Mutational analysis of a minibinder against a lichenan-specific phosphotransferase IIA component

The target was the lichenan-specific phosphotransferase enzyme IIA component from Clostridia. The site lay on a largely helical surface bearing both nonpolar and charged side chains, and the starting design was a minibinder of 89 residues.

Target sequence: MNAVEKSMEIIAYGGEGKSLSMMAIQKAREGSFEEAGELLRQAHEAIVKCHQCHSELLFYDAERQDLQVSMLLVHAADHLTSADMTEAMAEEMIHLYKAVREEKKHV

Starting binder sequence: SSDELSAEIKRLIKRIVKMMQRYLDEAEEKIDNEEFDEAFEILEELEQKLLEARADQESQRGQNLVQDLMEAFEILRAKLTEKAFEKSQ

Folding the sequences together gives this model.
């Protein structure tokens, strides 16, 4: 098992998921809701890969019983948490922008 | 299509991670053999390769991805540098 490789993948997939979530928010602000939805789907796919890598890393460390907390592992976990939160917020922001546009149509 | 974009990003991640792992393993081997100048030269070459990879990305999305991996490189380089310092004493 290559713990360094998995940590780097967590960082990369987490960052990708975060970037896509932020792009989805921007598209929703512009009223491009179909594009926003596609970007959020892609963000979710990246975040699923991020979680898969994280689970593999944790299973590897538990099996070997030689876990060392390192700056790399902490940084990777920060990326995972940030990506999860950003995706959840992006989903809510898309709903908000849709609701705002529906209200404007009735005023 | 979204499937093609996802596949390209996955290939980019795997390519850069594989390259980083190869260079870092070689640098650590040099440190273990107390060949410190060679180890640091390898780390400098990896840094240059990462800078080139970032510059080659046409999108902000690709540039951000490579930048995130460069942050991982900085952490790993610092760890290897500490190891080299300890072995040189």
């Amino acid at each position: 098992m290559n713990a360094v490789e998995k940590s780097m993948e967590i960082i990369a997939y987490g960052g990708e998921g975060k970037s896509l979530s932020m792009m989805a928010i921007q598209k929703a602000r512009e009223g491009s809701f179909e594009e926003a939805g596609e970007l959020l789907r892609q963000a979710h796919e990246a975040i699923v890969k991020c979680h898969q890598c994280h689970s593999e890393l944790l299973f590897y460390d538990a099996e070997r019983q030689d876990l060392q907390v390192s700056m790399l592992l902490v940084h990777a976990a920060d990326h995972l948490t940030s990506a999860d939160m950003t995706e959840a917020m992006a989903e809510e922001m898309i709903h908000l922008y849709k609701a705002v546009r529906e209200e404007k149509k009735h005023v | 299509s979204s499937d093609e974009l996802s596949a390209e990003i996955k290939r980019l991640i795997k390519r850069i991670v594989k390259m980083m792992q190869r260079y870092l393993d070689e640098a650590e081997e040099k440190i273990d053999n107390e060949e410190f100048d060679e180890a640091f030269e390898i780390l400098e070459e990896l840094e240059q390769k990462l800078l080139e990879a970032r510059a080659d990305q046409e999108s902000q999305r690709g540039q951000n991805l490579v930048q995130d991996l460069m942050e991982a490189f900085e952490i790993l380089r610092a760890k290897l540098t500490e190891k080299a310092f300890e072995k040189s004493q």

All structures and effects described here came from computational prediction, and none was measured. Each variant was made from, and compared with, the best design up to that point, termed the parent.

1. The bottom line on L69E was far poorer predicted binding. In the parent, L69 on binder helix 3 rested against target M8 and A12, whereas the glutamate variant could not be placed on the target with confidence. The likely cause was the cost of burying a carboxylate against nonpolar side chains that offered it no polar partner. The starting design remained the parent.

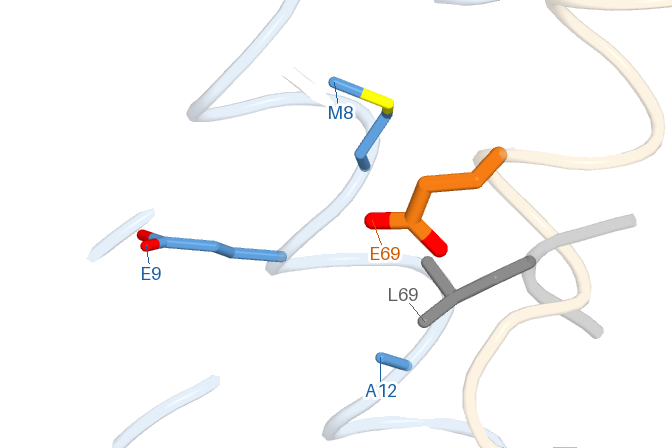
L69E laid onto the parent's pose near target M8, E9 and A12, with the old side chain in gray, the new one in orange and target residues in blue. Each close-up shows one of several predicted models, with close polar atoms joined by dashes; the text follows the consensus of the predictions, so the two can differ.

2. With L69F engineered into the binder, the target was predicted to find it an essentially unchanged partner. The phenylalanine kept the contact with target A12 and exchanged M8 for I11. The pose shifted, bringing binder L5 against target M23 but breaking the salt bridge from binder R61 to target E16, among other changes. A larger nonpolar group thus seemed tolerable, with gains offsetting losses, and leucine was retained.

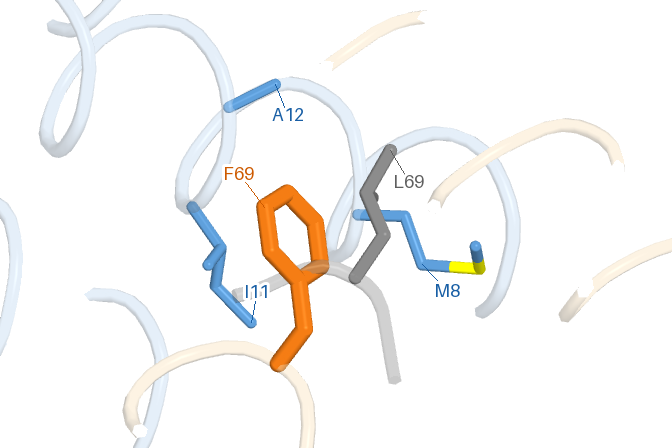
L69F with target M8, I11 and A12.

3. Much weaker binding to the target was computed for I13K. The isoleucine, on binder helix 1, had lain against target A12 and Y13, and no reliable complex emerged with lysine in its place. A methyl group and an aromatic ring presumably suited a compact hydrocarbon better than a long, charged side chain. The mutation was dropped.

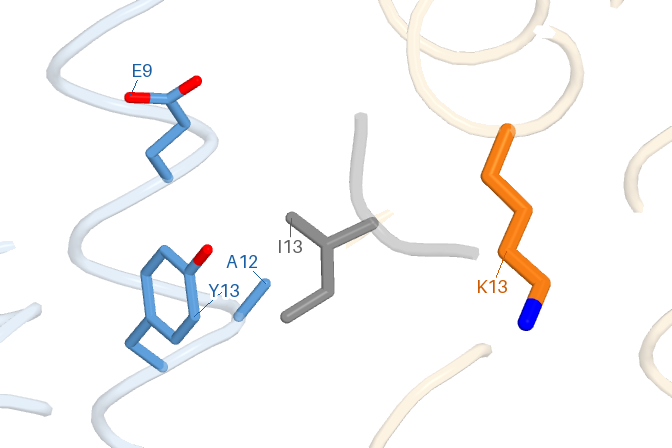
I13K superimposed on the parent's pose, with target E9, A12 and Y13.

4. The K10F form of the binder was predicted to grip the target far more tightly. K10, on helix 1, had placed its positive charge near that of target K49, while the phenylalanine nestled against target Y13, E45, A46 and K49. Elsewhere, binder D3 gained a salt bridge to target R41, and binder K14 came up against target E9, though also near the like-charged K6. Relief of repulsion and added packing were both plausible causes, which this variant alone could not separate. K10F became the parent.

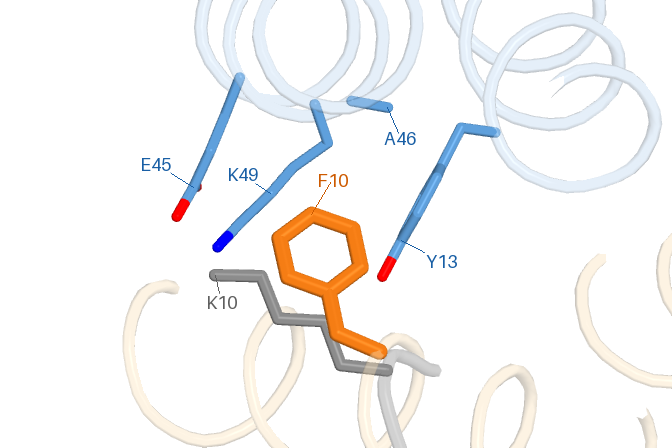
K10F with target Y13, E45, A46 and K49.

5. What E71L produced, where the target was concerned, was much weaker modelled binding. E71, on binder helix 3, had formed a hydrogen bond with target H75, and the leucine variant yielded no trustworthy pose. Leucine's side chain cannot accept a hydrogen bond, so the result suggested that this histidine needed a polar partner. Glutamate was kept.

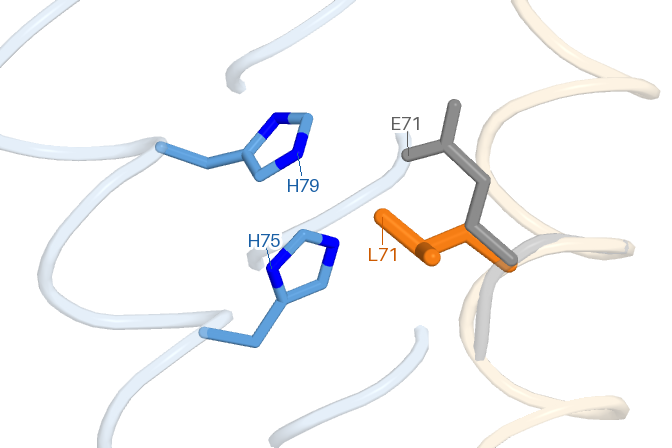
E71L laid onto the parent's pose, with target H75 and H79.

6. The mutation modelled in this case was D68G, and it appeared to impair binding. D68, on binder helix 3, had only grazed target I11, G15, E16 and H79, and glycine retained just a faint contact with I11. Binder L65 also lost contact with target A12, as did binder L76 with target M8. Since the aspartate did little directly, the added flexibility of glycine may have loosened the helix carrying these residues. The parent was unchanged.

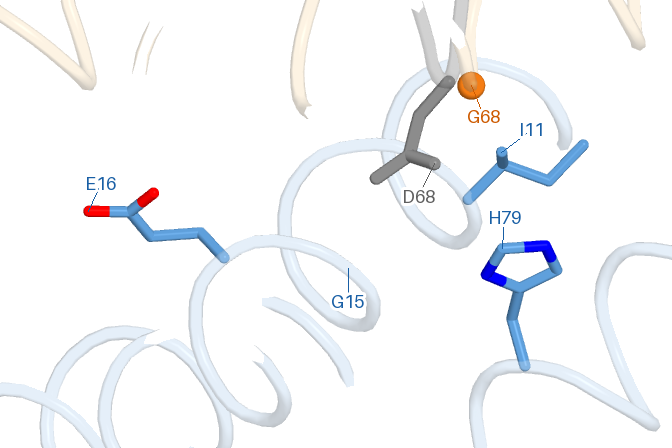
D68G with target I11, G15, E16 and H79.

7. For M20D, the predicted result was far poorer binding. M20, on binder helix 1, had leaned on target M8, and the aspartate variant had no dependable placement. Methionines pack well together because both are flexible and nonpolar, whereas a short, charged side chain probably could neither fill the space nor shed its water cheaply. Methionine stayed.

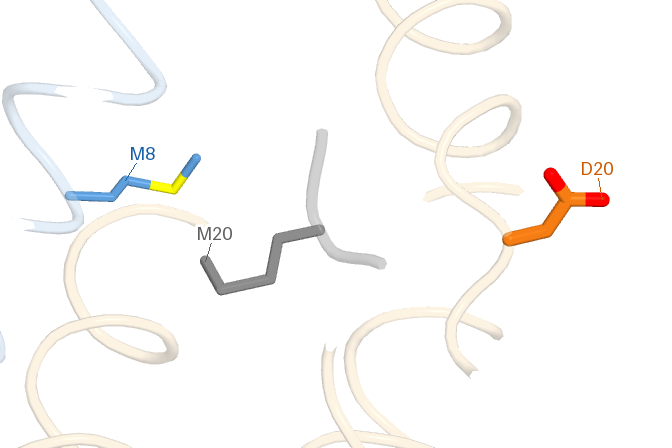
M20D superimposed on the parent's pose, with target M8.

8. Once L76Y was introduced, the target was expected to find the binder a looser partner. L76, on helix 3, had contacted target V4, M8 and L72, of which tyrosine kept only V4. Binder Q21 gained a contact with target N2, while binder S2 lost its hydrogen bond to target R41. The rigid ring may have fitted poorly into the space occupied by leucine, and it was not carried forward.

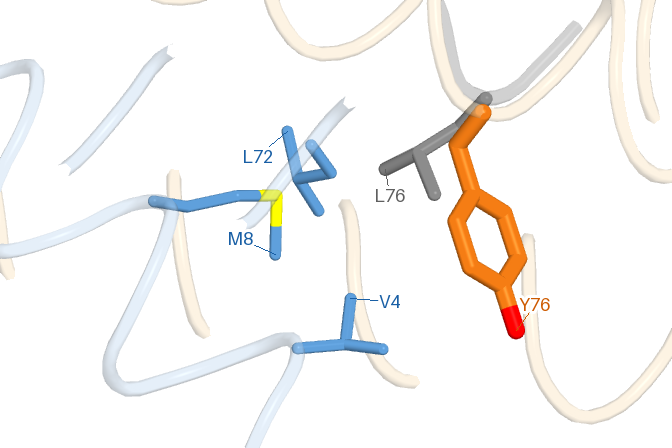
L76Y with target V4, M8 and L72.

9. Computed for R61Q was much weaker binding to the target. From binder helix 3, R61 had made a salt bridge with target E16, packed against L20 and formed a hydrogen bond with Q42. With glutamine, the binder's position became uncertain. Being shorter and neutral, glutamine could not form the salt bridge and probably lacked the reach to span these partners. Arginine was retained.

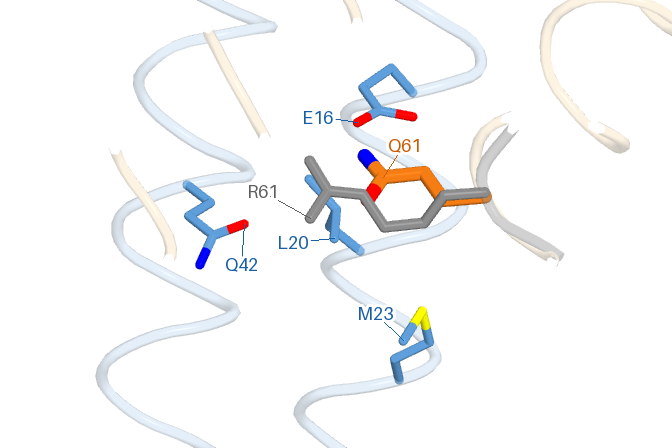
R61Q laid onto the parent's pose, with target E16, L20, M23 and Q42.

10. The F10D form of the binder gripped the target about as tightly in the prediction. In place of the ring's packing against target Y13, E45, A46 and K49, aspartate made a hydrogen bond to Y13 and lay against K49 in a salt bridge. That such different side chains performed alike suggested that much of the benefit of K10F came from removing the lysine, with either packing or charge pairing serving thereafter. The parent kept F10.

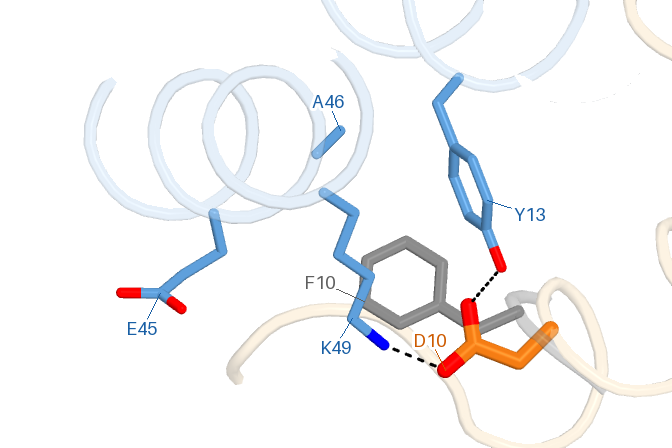
F10D with target Y13, E45, A46 and K49.

11. What K14F produced was far weaker predicted binding. K14, on binder helix 1, had rested against target E9 and formed a salt bridge with it, despite lying near target K6. Phenylalanine made no persistent contact with the target. Unlike the lysine at position 10, this one had an acidic partner, whose attraction apparently outweighed the nearby repulsion. The mutation was discarded.

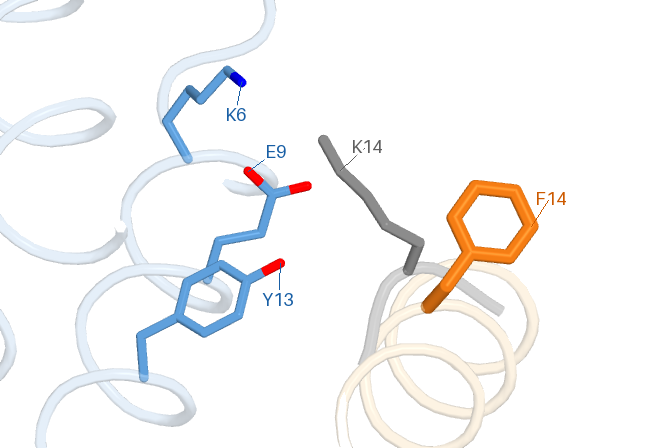
K14F with target K6, E9 and Y13.

12. When K18R was modelled, it appeared to leave binding about the same. K18, on binder helix 1, had formed a salt bridge with target E5, whereas arginine found no lasting partner on the target. That ion pair probably contributed little, as is common where water competes for the charges. Lysine remained.

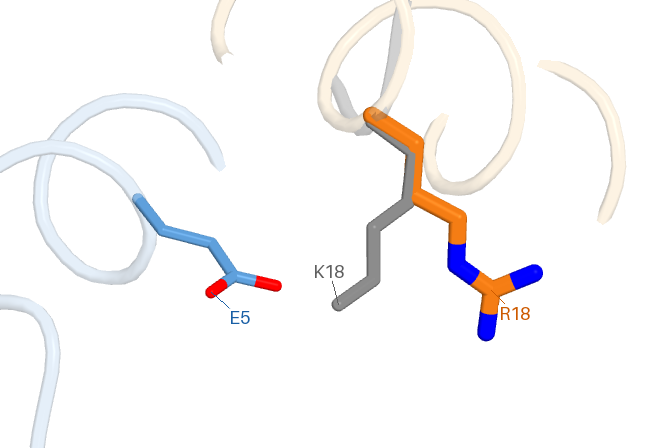
K18R with target E5.

13. The bottom line on I13M was poorer predicted binding. Methionine preserved the isoleucine's contacts with target A12 and Y13 and also reached E9. Along helix 1, binder Q21 gained contacts with target E5 and M8, but binder S2 and D3 lost their hydrogen bond and salt bridge, respectively, to target R41. The longer, more flexible side chain may have altered how the helix sat. Isoleucine was kept.

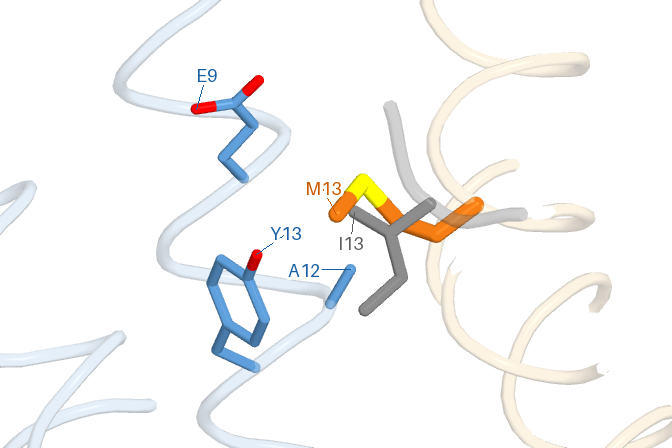
I13M with target E9, A12 and Y13.

14. With L76E built into the binder, the target was predicted to find it a tighter partner. Glutamate kept the leucine's contacts with target V4 and L72, presumably through its methylene groups, and lost M8. Far away, binder S2 and S6 gained hydrogen bonds to target Q42, while S2 lost those to target E38 and R41. Glutamate retained target L72 where tyrosine had not, but the contacts did not clearly explain its advantage over leucine. K10F/L76E became the parent.

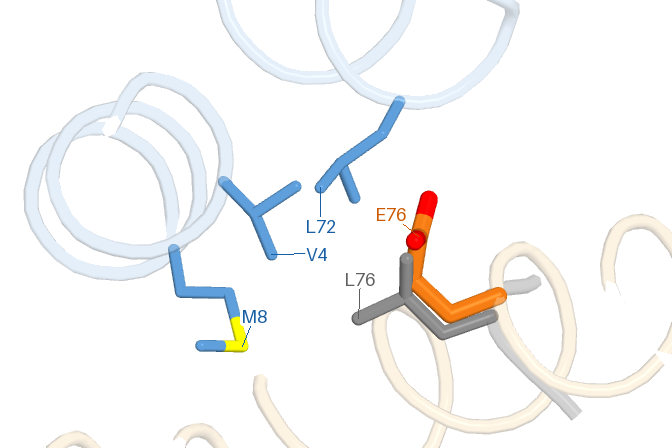
L76E with target V4, M8 and L72.

15. Tighter binding to the target was computed for L65V. L65, on binder helix 3, had sat against target A12, whereas the smaller valine merely brushed target E16. Binder R61, one turn away, gained a hydrogen bond to target Q42, a contact also seen in an earlier parent. The benefit may therefore have been indirect, with reduced bulk letting the arginine settle. K10F/L65V/L76E became the parent.

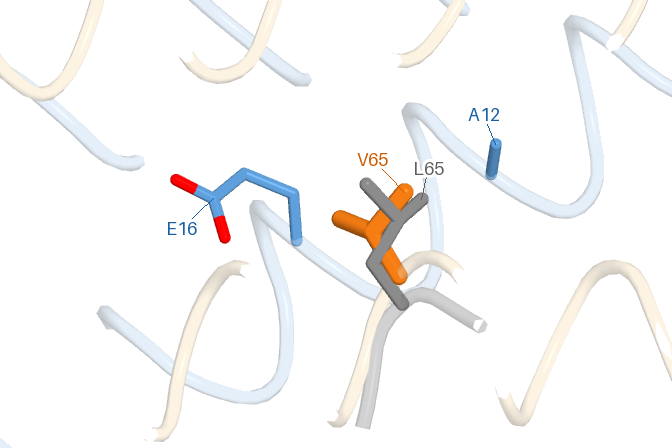
L65V with target A12 and E16.

16. The V17L form of the binder was predicted to grip the target far less tightly. V17, on helix 1, had fitted against target E5, M8 and E9, and leucine lost E5. The salt bridge from binder K14 to target E9 also disappeared, along with the contact between binder Q21 and target N2. The helices probably approached too closely here to accommodate an extra carbon. Valine stayed.

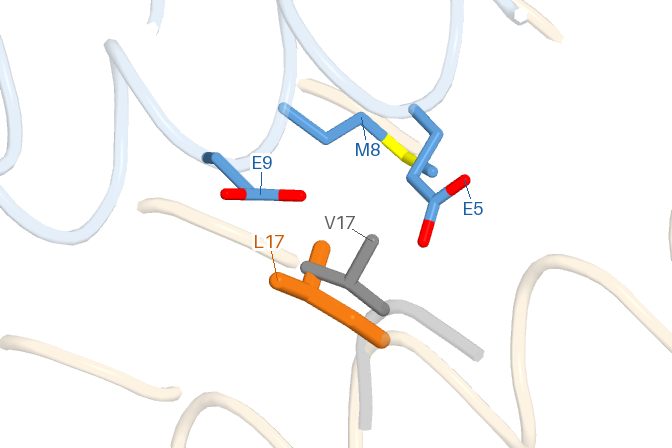
V17L with target E5, M8 and E9.

17. What I13F produced at the target was much weaker computed binding. Like isoleucine, phenylalanine touched target A12 and Y13, but its neighbours on helix 1 suffered: binder F10 lost target E45, and binder V17 lost target E9. The ring may have wedged the surfaces apart. Together with I13K and I13M, this suggested that shape mattered here as well as hydrophobicity. The parent was retained.

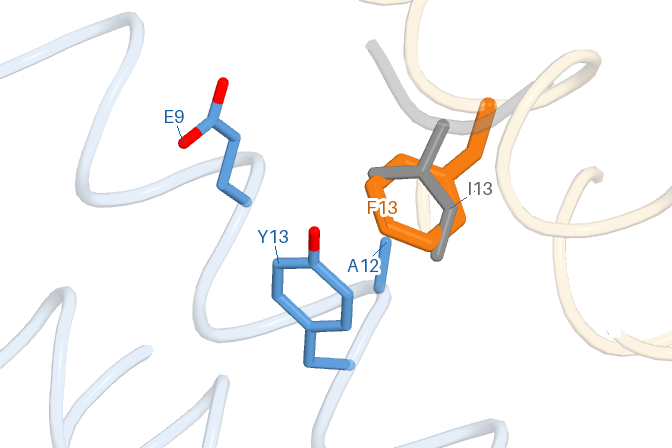
I13F with target E9, A12 and Y13.

18. Modelled in this case was D68N, which appeared to leave binding essentially unaffected. The aspartate had only skimmed target I11, G15 and H79. Asparagine formed a hydrogen bond to target H79, while binder S2 lost one to target Q42. Read alongside D68G, this implied that the charge was dispensable provided a side chain of similar size remained. The mutation was not adopted.

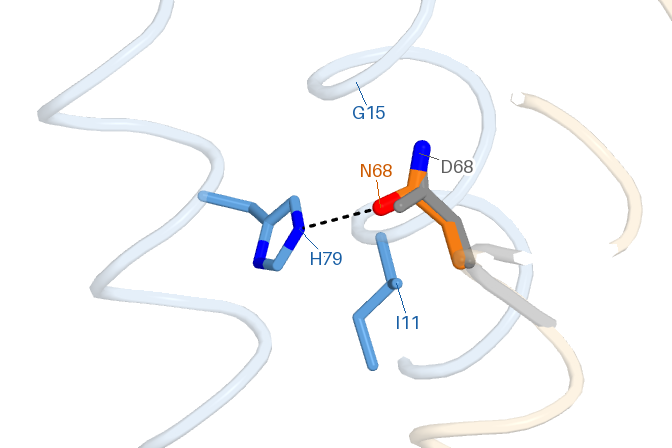
D68N with target I11, G15 and H79.

The best design overall was K10F/L65V/L76E, which had a confidently modelled interface and was predicted to bind far better than the starting design.

Final binder sequence: SSDELSAEIFRLIKRIVKMMQRYLDEAEEKIDNEEFDEAFEILEELEQKLLEARADQESQRGQNVVQDLMEAFEIERAKLTEKAFEKSQ

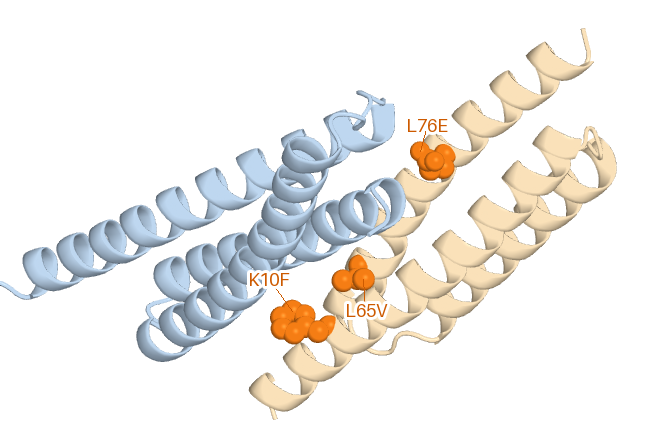
The whole final complex, with the target in pale blue, the binder in pale orange and the side chains of K10F/L65V/L76E as orange spheres.

Taken together, the predictions favored a binder whose helices 1 and 3 presented a closely fitted nonpolar centre to target M8, A12 and Y13. On the binder, this meant compact, branched side chains at I13 and V17, methionine at position 20, and leucine or phenylalanine at 69. Around that centre, they favored specific polar pairings: binder K14 with target E9, binder R61 with target E16 and Q42, and binder E71 with target H75. Binder position 10 accepted either an aromatic or an acidic residue opposite target K49, and position 68 either aspartate or asparagine. Valine at 65 and glutamate at 76 were preferred to leucine, for less certain reasons. The binder features to avoid, according to the predictions, were a positive charge at 10, charged residues at 13, 20 or 69, longer or bulkier side chains at 13 or 17, tyrosine at 76, glycine at 68, and loss of the polar pairings at 14, 61 or 71.